User: How does this antibody Fv sit on its target, the bacterial copper chaperone CopZ?

Target: MENVVLQVQGMSCNHCVQAIEKAVGNLEGVTSVKVRLSEAEVDVAYDSTKVTVEAIKETIDDQGYDVE

Starting design: VH: EVQLVESGAEVKKPGASVKVSCKASGYTFTNYMMHWVRQAPGQRLEWMGWIKPNDGKAKYSQKFQDRVTITRDTSASTAYMELSSLRSEDTAIYYCARNNHNRFVKGPTSGGDALPYWGQGTLVTVSS VL: QSALTQPASVSGSPGQSITISCTGTSSDLEYSDDVSWFQQHPGKAPKLMLYDVSKRPSGVSSRFSGSKSGNTASLTISGLQAEDEADYYCSSPGDAREAVFGGGTKLTVL

Backbone model:
């Protein structure tokens, strides 16, 4: 089990929190997602044998946000 | 001054394609998301999709995803919307519109997904 | 896709106040302050009148005000003038930053 904190821009509201947590949380291998809106961060716990950081980033990018 | 200038009106036959351009000026083109919105005569505004000009990633309305392609040319500061397999119900004014979130600003932006800047609209008429 | 419901039309006399409502079909607006309002005159592009529920862009008259209660946002126009006759649209972002629009409200000034 691994943890990563992603820097994510474009998150402007609580609706964005729910949308990102749902999209990332639906990835197989993700065990928890926490969006920190005021810090512009997404904290993800995941099983690195099932999902990559690159796939998590792509999922967020597909929602229209910029991931560093 | 931010400006979005769209290409001129088009008359098309059913089954053809149309490609509308939206040239941006007065800001750094790659820093903001661009939307495409259409409006058929007497109808509501209808979102078609957006593009992130920095990397070219686009997202489409489910209604249009099989027929629409949104692209950009960063050297020309221009976004494009191409709609294929045109039908008479595609007769509409097509707008580009820019959001207000600069991608280099960290954290939440007040009104970031609002659309303060619009092109003048491009009338596409589809008739036989 | 979320949907936003507006009345089809409203009317008022010069000098009066009117209110246009915008209601989500579920709890779409209850937890979001990203509501915008647009004014559209015939043959013109929409103009942003309000964002974040109640904030006015520079150059927009203070006669235009906004509020939100629960799942309903409202646009209020005070001191109604003939040039206020237009179509009005509410909007909010969807899950993937789509621009979700209401069906529009035609305001007639009598």

Model: Heavy-chain K52, K57 and R103 form salt bridges with an acidic patch comprising CopZ's E58, D61, D62 and D66. Heavy-chain M33 and W50 and light-chain R97 rest against the target's G64. Heavy-chain CDR-H3 reaches the target's G10 and L37, while the light chain meets C13, H15 and K22.

Numbering runs sequentially along each chain. All structures and binding outcomes here are computed, not measured. Each variant is compared with the reference, the best design so far.

User: Is binding unchanged by heavy-chain N to H at position 54 and N to D at position 102, with light-chain Y to N at position 31?

Model: No, the predicted effect is beneficial, and this becomes the reference. In CDR-H2, N54 only grazes the target's D66, whereas H54 packs against it and forms a hydrogen bond. Position 102 makes no lasting contact either way, and light-chain position 31 trades a faint touch on CopZ's N14 and H15 for one on Q18. The histidine is a plausible contributor, though it is not isolated.

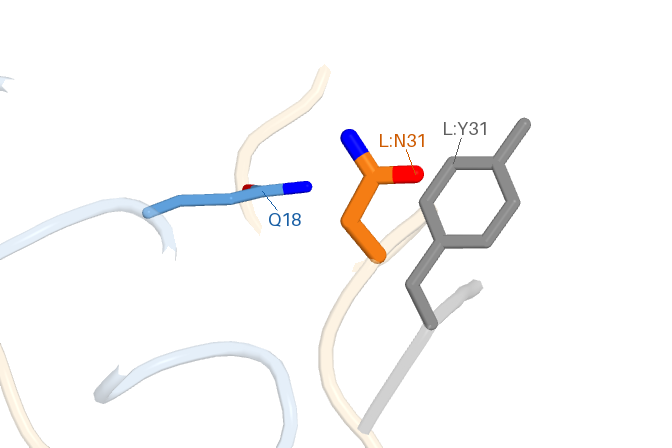
Light-chain Y to N at position 31 near CopZ's Q18, with the old side chain gray, the new one orange and target residues blue. These views use one predicted model apiece and draw its polar contacts as dashes; a bond that most other predictions lack is treated as absent in the text.

User: Estimate the effect of heavy-chain R to I at position 103 and V to A at position 105, with light-chain A to G at position 96.

Model: They likely impair binding. I103 forms a backbone hydrogen bond with the target's G10 but cannot replace arginine's salt bridge to D66. A105 merely brushes G10, and light-chain G96 gives up alanine's packing on the target's Q63. Either loss could matter.

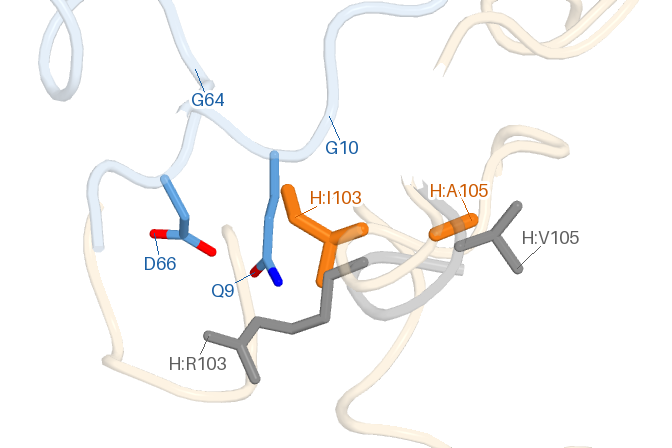
Heavy-chain R to I at position 103 and V to A at position 105, with CopZ's G10 and D66.

User: Does the binder become less sticky with heavy-chain W to E at position 50 and light-chain N to V at position 31?

Model: Yes, it is predicted to be much less sticky. Neither new residue keeps a contact, and both heavy-chain position 50 and M33 come off the target's G64. Glycine leaves backbone exposed for a broad ring to cover. Glutamate probably covers it poorly, and brings negative charge near an acidic patch.

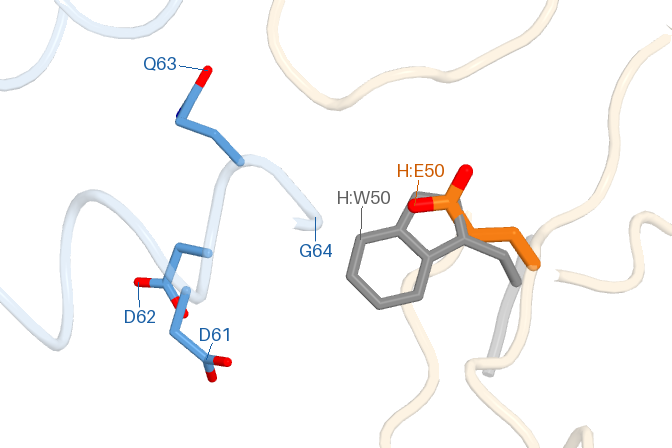
Heavy-chain W to E at position 50, beside CopZ's D61 through G64.

User: Evaluate heavy-chain R to G at position 103 with light-chain D to S at position 33.

Model: Predicted affinity falls sharply. G103 only skims the target's Q9 and G10, and the D66 salt bridge disappears. Light-chain position 33 has no stable contact before or after, so losing arginine's reach and charge is the likelier cause.

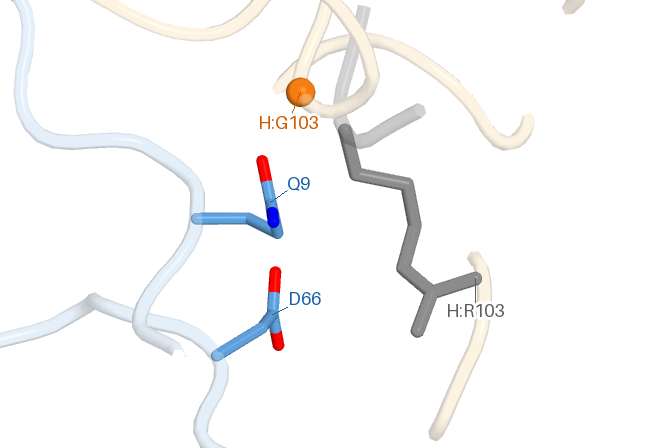
Heavy-chain R to G at position 103, with CopZ's Q9 and D66.

User: Is heavy-chain P to G at position 108, with light-chain N to Y at position 31, a neutral change?

Model: Yes, roughly neutral in the predictions, so the reference stays. Proline's packing on the target's L37 fades to a light touch, but heavy-chain H101 and R103 gain hydrogen bonds to the backbone of M11 and G10 respectively, which may compensate. Either residue at light-chain position 31 just grazes CopZ's Q18.

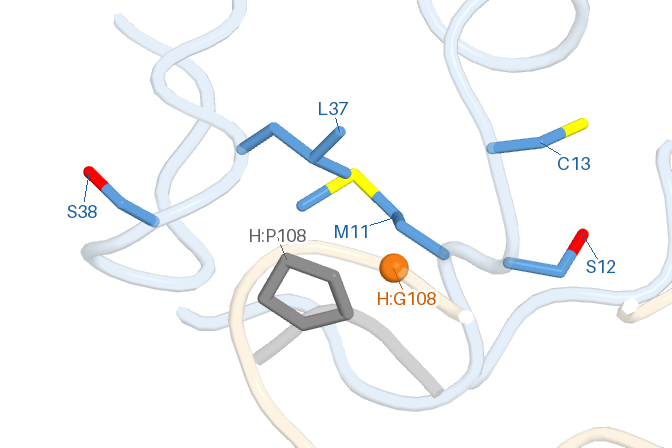
Heavy-chain P to G at position 108, near CopZ's S12 and L37.

User: What would you estimate for heavy-chain W to N at position 50 and P to Y at position 108?

Model: Binding is likely impaired. Y108 keeps the contact with CopZ's L37, adds packing on C13 and N14, and hydrogen-bonds to N14. However, N50 leaves the target's G64, as do heavy-chain M33 and K52, and K57 loses its bridge to E58. The gains apparently cannot offset these losses.

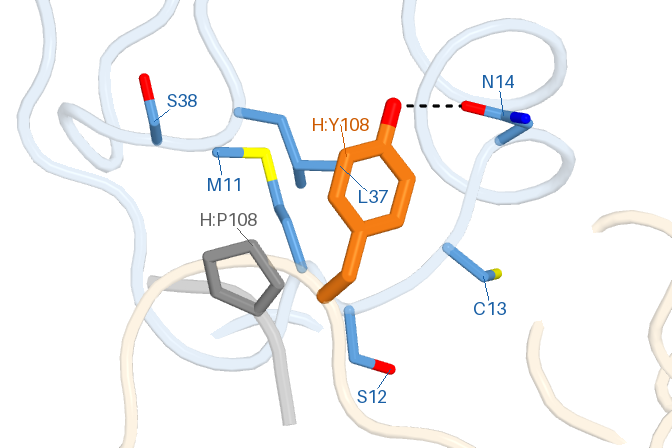
Heavy-chain P to Y at position 108, with CopZ's C13, N14 and L37.

User: Would heavy-chain D to S at position 55 and light-chain S to A at position 32 make it less sticky?

Model: No, it is modelled as stickier and becomes the reference. D55 sits close to the target's like-charged D61 and D66, so neutral serine probably relieves repulsion without needing a contact of its own. Heavy-chain K52 gains a hydrogen bond to the D61 backbone, and H101 gains one to S12. Light-chain A32 loses only a faint touch on CopZ's H15, though its share of the effect is unknown.

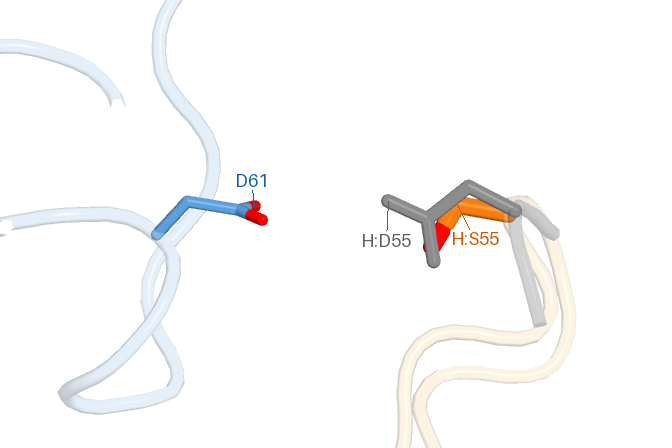
Heavy-chain D to S at position 55, near CopZ's D61.

User: How is affinity affected by heavy-chain K to V at position 57 and D to L at position 113?

Model: Computed affinity drops steeply. Valine still touches the target's D62 but forfeits lysine's salt bridges to E58, D61 and D62. L113 loses only a marginal contact with CopZ's S12. The binder also shifts, suggesting that the lysine helps anchor it to the acidic helix.

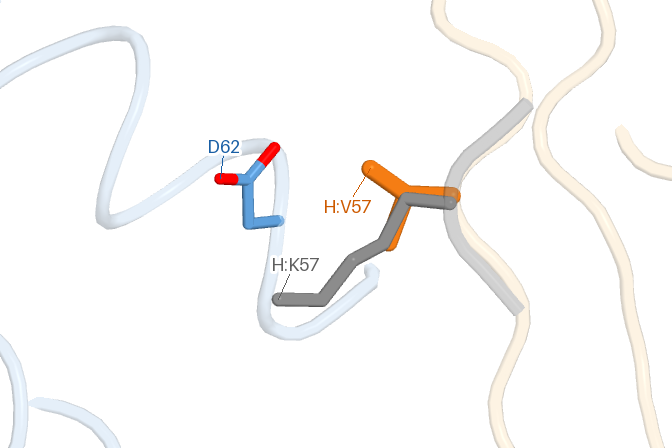
Heavy-chain K to V at position 57 beside CopZ's D62, with the old binder laid onto the new pose.

User: Are heavy-chain W to H at position 50 and K to V at position 106, with light-chain D to Y at position 33, neutral together?

Model: No, they are predicted to be strongly detrimental. V106 gains packing on the target's S38 and A40, and light-chain Y33 replaces a hydrogen bond to N14 with packing. H50 and heavy-chain M33 lose the target's G64, so the smaller ring may cover too little, although the other mutations could contribute.

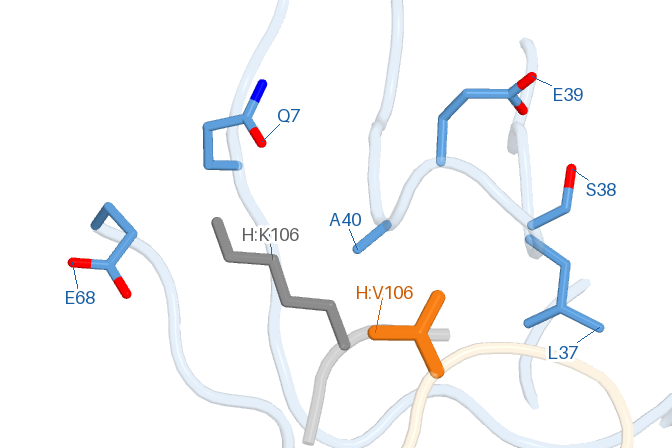
Heavy-chain K to V at position 106, with CopZ's S38, A40 and E68.

User: Estimate how binding responds to heavy-chain K to H at position 52 and P to A at position 108.

Model: It likely weakens. K52 forms salt bridges with the target's D61 and D66 and hydrogen bonds to the backbone of D61 and Y65. Histidine, shorter and mostly uncharged, offers just a hydrogen bond to the G64 backbone. A108 also loosens the packing on CopZ's S12 and L37, but an earlier variant tolerates glycine there, making the lysine the stronger suspect.

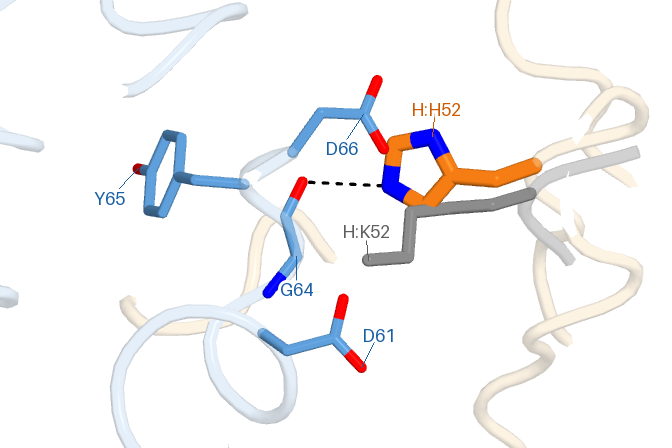
Heavy-chain K to H at position 52, with CopZ's D61, G64, Y65 and D66.

User: Is it less sticky with heavy-chain F to G at position 104 and G to R at position 107?

Model: No, it is expected to be about equally sticky, and the reference stays. Position 104 holds no contact in either form, and R107, like the glycine, only skirts the target's S38 and A40. Heavy-chain H101 swaps its hydrogen bond from CopZ's S12 to G10, perhaps an even trade.

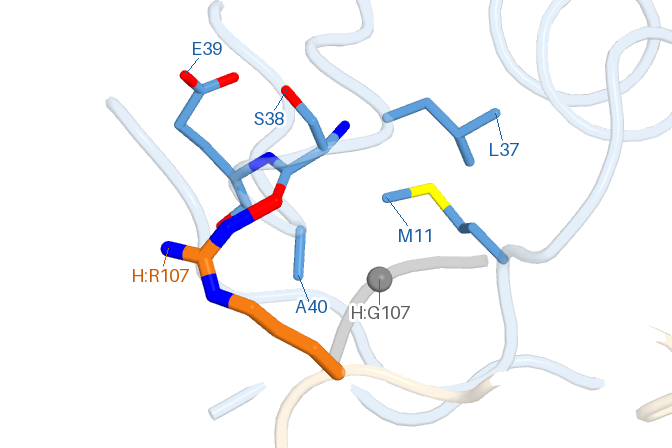
Heavy-chain G to R at position 107, near CopZ's S38 and A40.

User: Evaluate heavy-chain F to N at position 104 and S to E at position 110.

Model: Predicted affinity increases, and both mutations enter the reference. Neither position holds a contact before or after, so direct interactions do not explain this. The loop may settle differently, since heavy-chain P108 gains packing on the target's S38 and T109 gains a backbone hydrogen bond to S12.

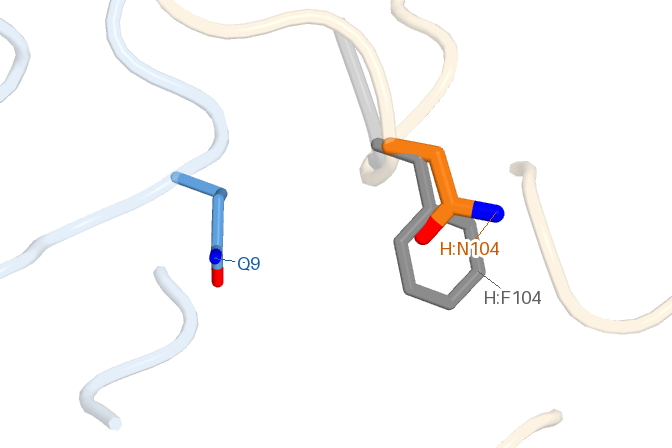
Heavy-chain F to N at position 104, with CopZ's Q9.

User: Do heavy-chain W to Y at position 50 and H to K at position 54 leave binding unchanged?

Model: No, the modelled effect is detrimental. Tyrosine only brushes the target's Q63 and G64, and heavy-chain M33 again loses G64. Despite its charge, K54 makes no lasting contact to replace histidine's hydrogen bond to D66. Fit seems to matter beyond simply being aromatic or positive.

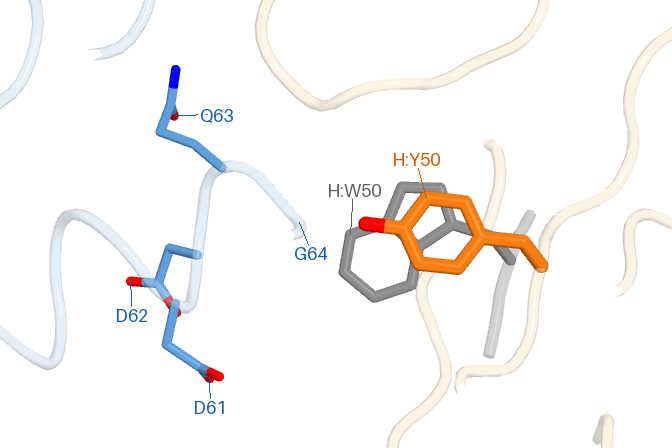
Heavy-chain W to Y at position 50, beside CopZ's Q63 and G64.

User: What is your estimate for heavy-chain G to Y at position 107 and P to Y at position 108?

Model: They likely impair binding. Y107 gains packing on the target's E39 and A40, but Y108 gives up proline's fit against S12, L37 and S38. Heavy-chain H101 and T109 lose their hydrogen bonds to S12 as well. Adjacent bulky rings may unseat the loop.

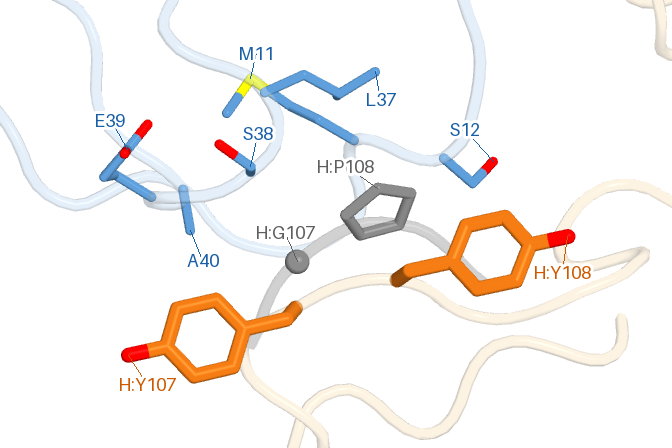
Heavy-chain G to Y at position 107 and P to Y at position 108, with CopZ's S12 and L37 through A40.

User: Does stickiness fall with heavy-chain G to D at position 112 and light-chain D to E at position 34?

Model: Yes, it is predicted to fall. D112 turns a faint touch on the target's S12 into packing and a hydrogen bond, but heavy-chain H101 loses its own bond there, so they may compete. Heavy-chain H54 also loses its bond to CopZ's D66. Light-chain E34 rests on C13 just as aspartate does.

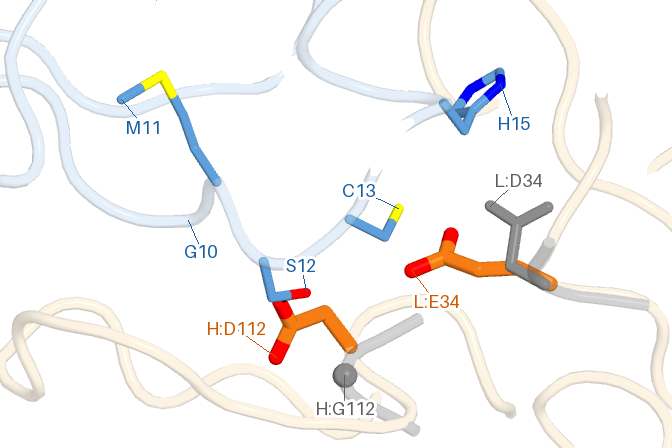
Light-chain D to E at position 34 and heavy-chain G to D at position 112, with CopZ's S12 and C13.

User: Which design comes out best, and what does CopZ want from a binder?

Model: The best carries heavy-chain H54, S55, D102, N104 and E110 with light-chain N31 and A32. It is predicted to bind far better than the start, with moderate confidence in the modelled interface.

Final design: VH: EVQLVESGAEVKKPGASVKVSCKASGYTFTNYMMHWVRQAPGQRLEWMGWIKPHSGKAKYSQKFQDRVTITRDTSASTAYMELSSLRSEDTAIYYCARNNHDRNVKGPTEGGDALPYWGQGTLVTVSS VL: QSALTQPASVSGSPGQSITISCTGTSSDLENADDVSWFQQHPGKAPKLMLYDVSKRPSGVSSRFSGSKSGNTASLTISGLQAEDEADYYCSSPGDAREAVFGGGTKLTVL

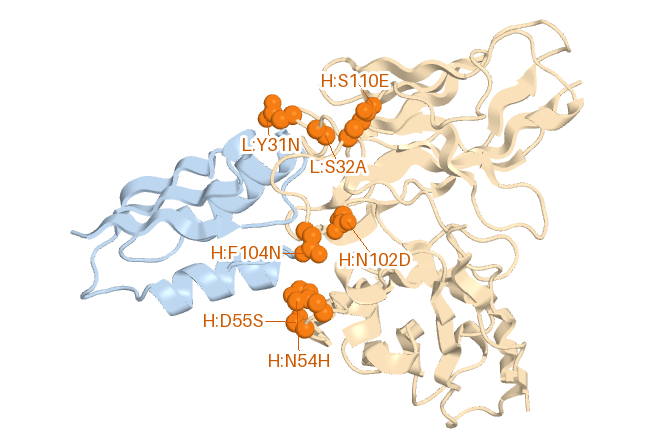
The final complex, with CopZ pale blue, the binder pale orange and side chains differing from the start as orange spheres.

The predictions favor long, positive side chains at heavy-chain positions 52, 57 and 103, facing CopZ's acidic patch, with histidine at 54 and a neutral residue at 55. They favor tryptophan at heavy-chain position 50, covering the target's G64 alongside M33 and light-chain R97. In CDR-H3, H101, P108 and T109 hold the target's S12 region, while light-chain D33, D34 and D95 meet C13, N14 and K22.

Since the mutations come in groups, these preferences are inferences. They argue against shrinking W50, removing the salt bridges, placing negative charge beside the acidic patch, or crowding heavy-chain positions 107 and 108 with paired rings.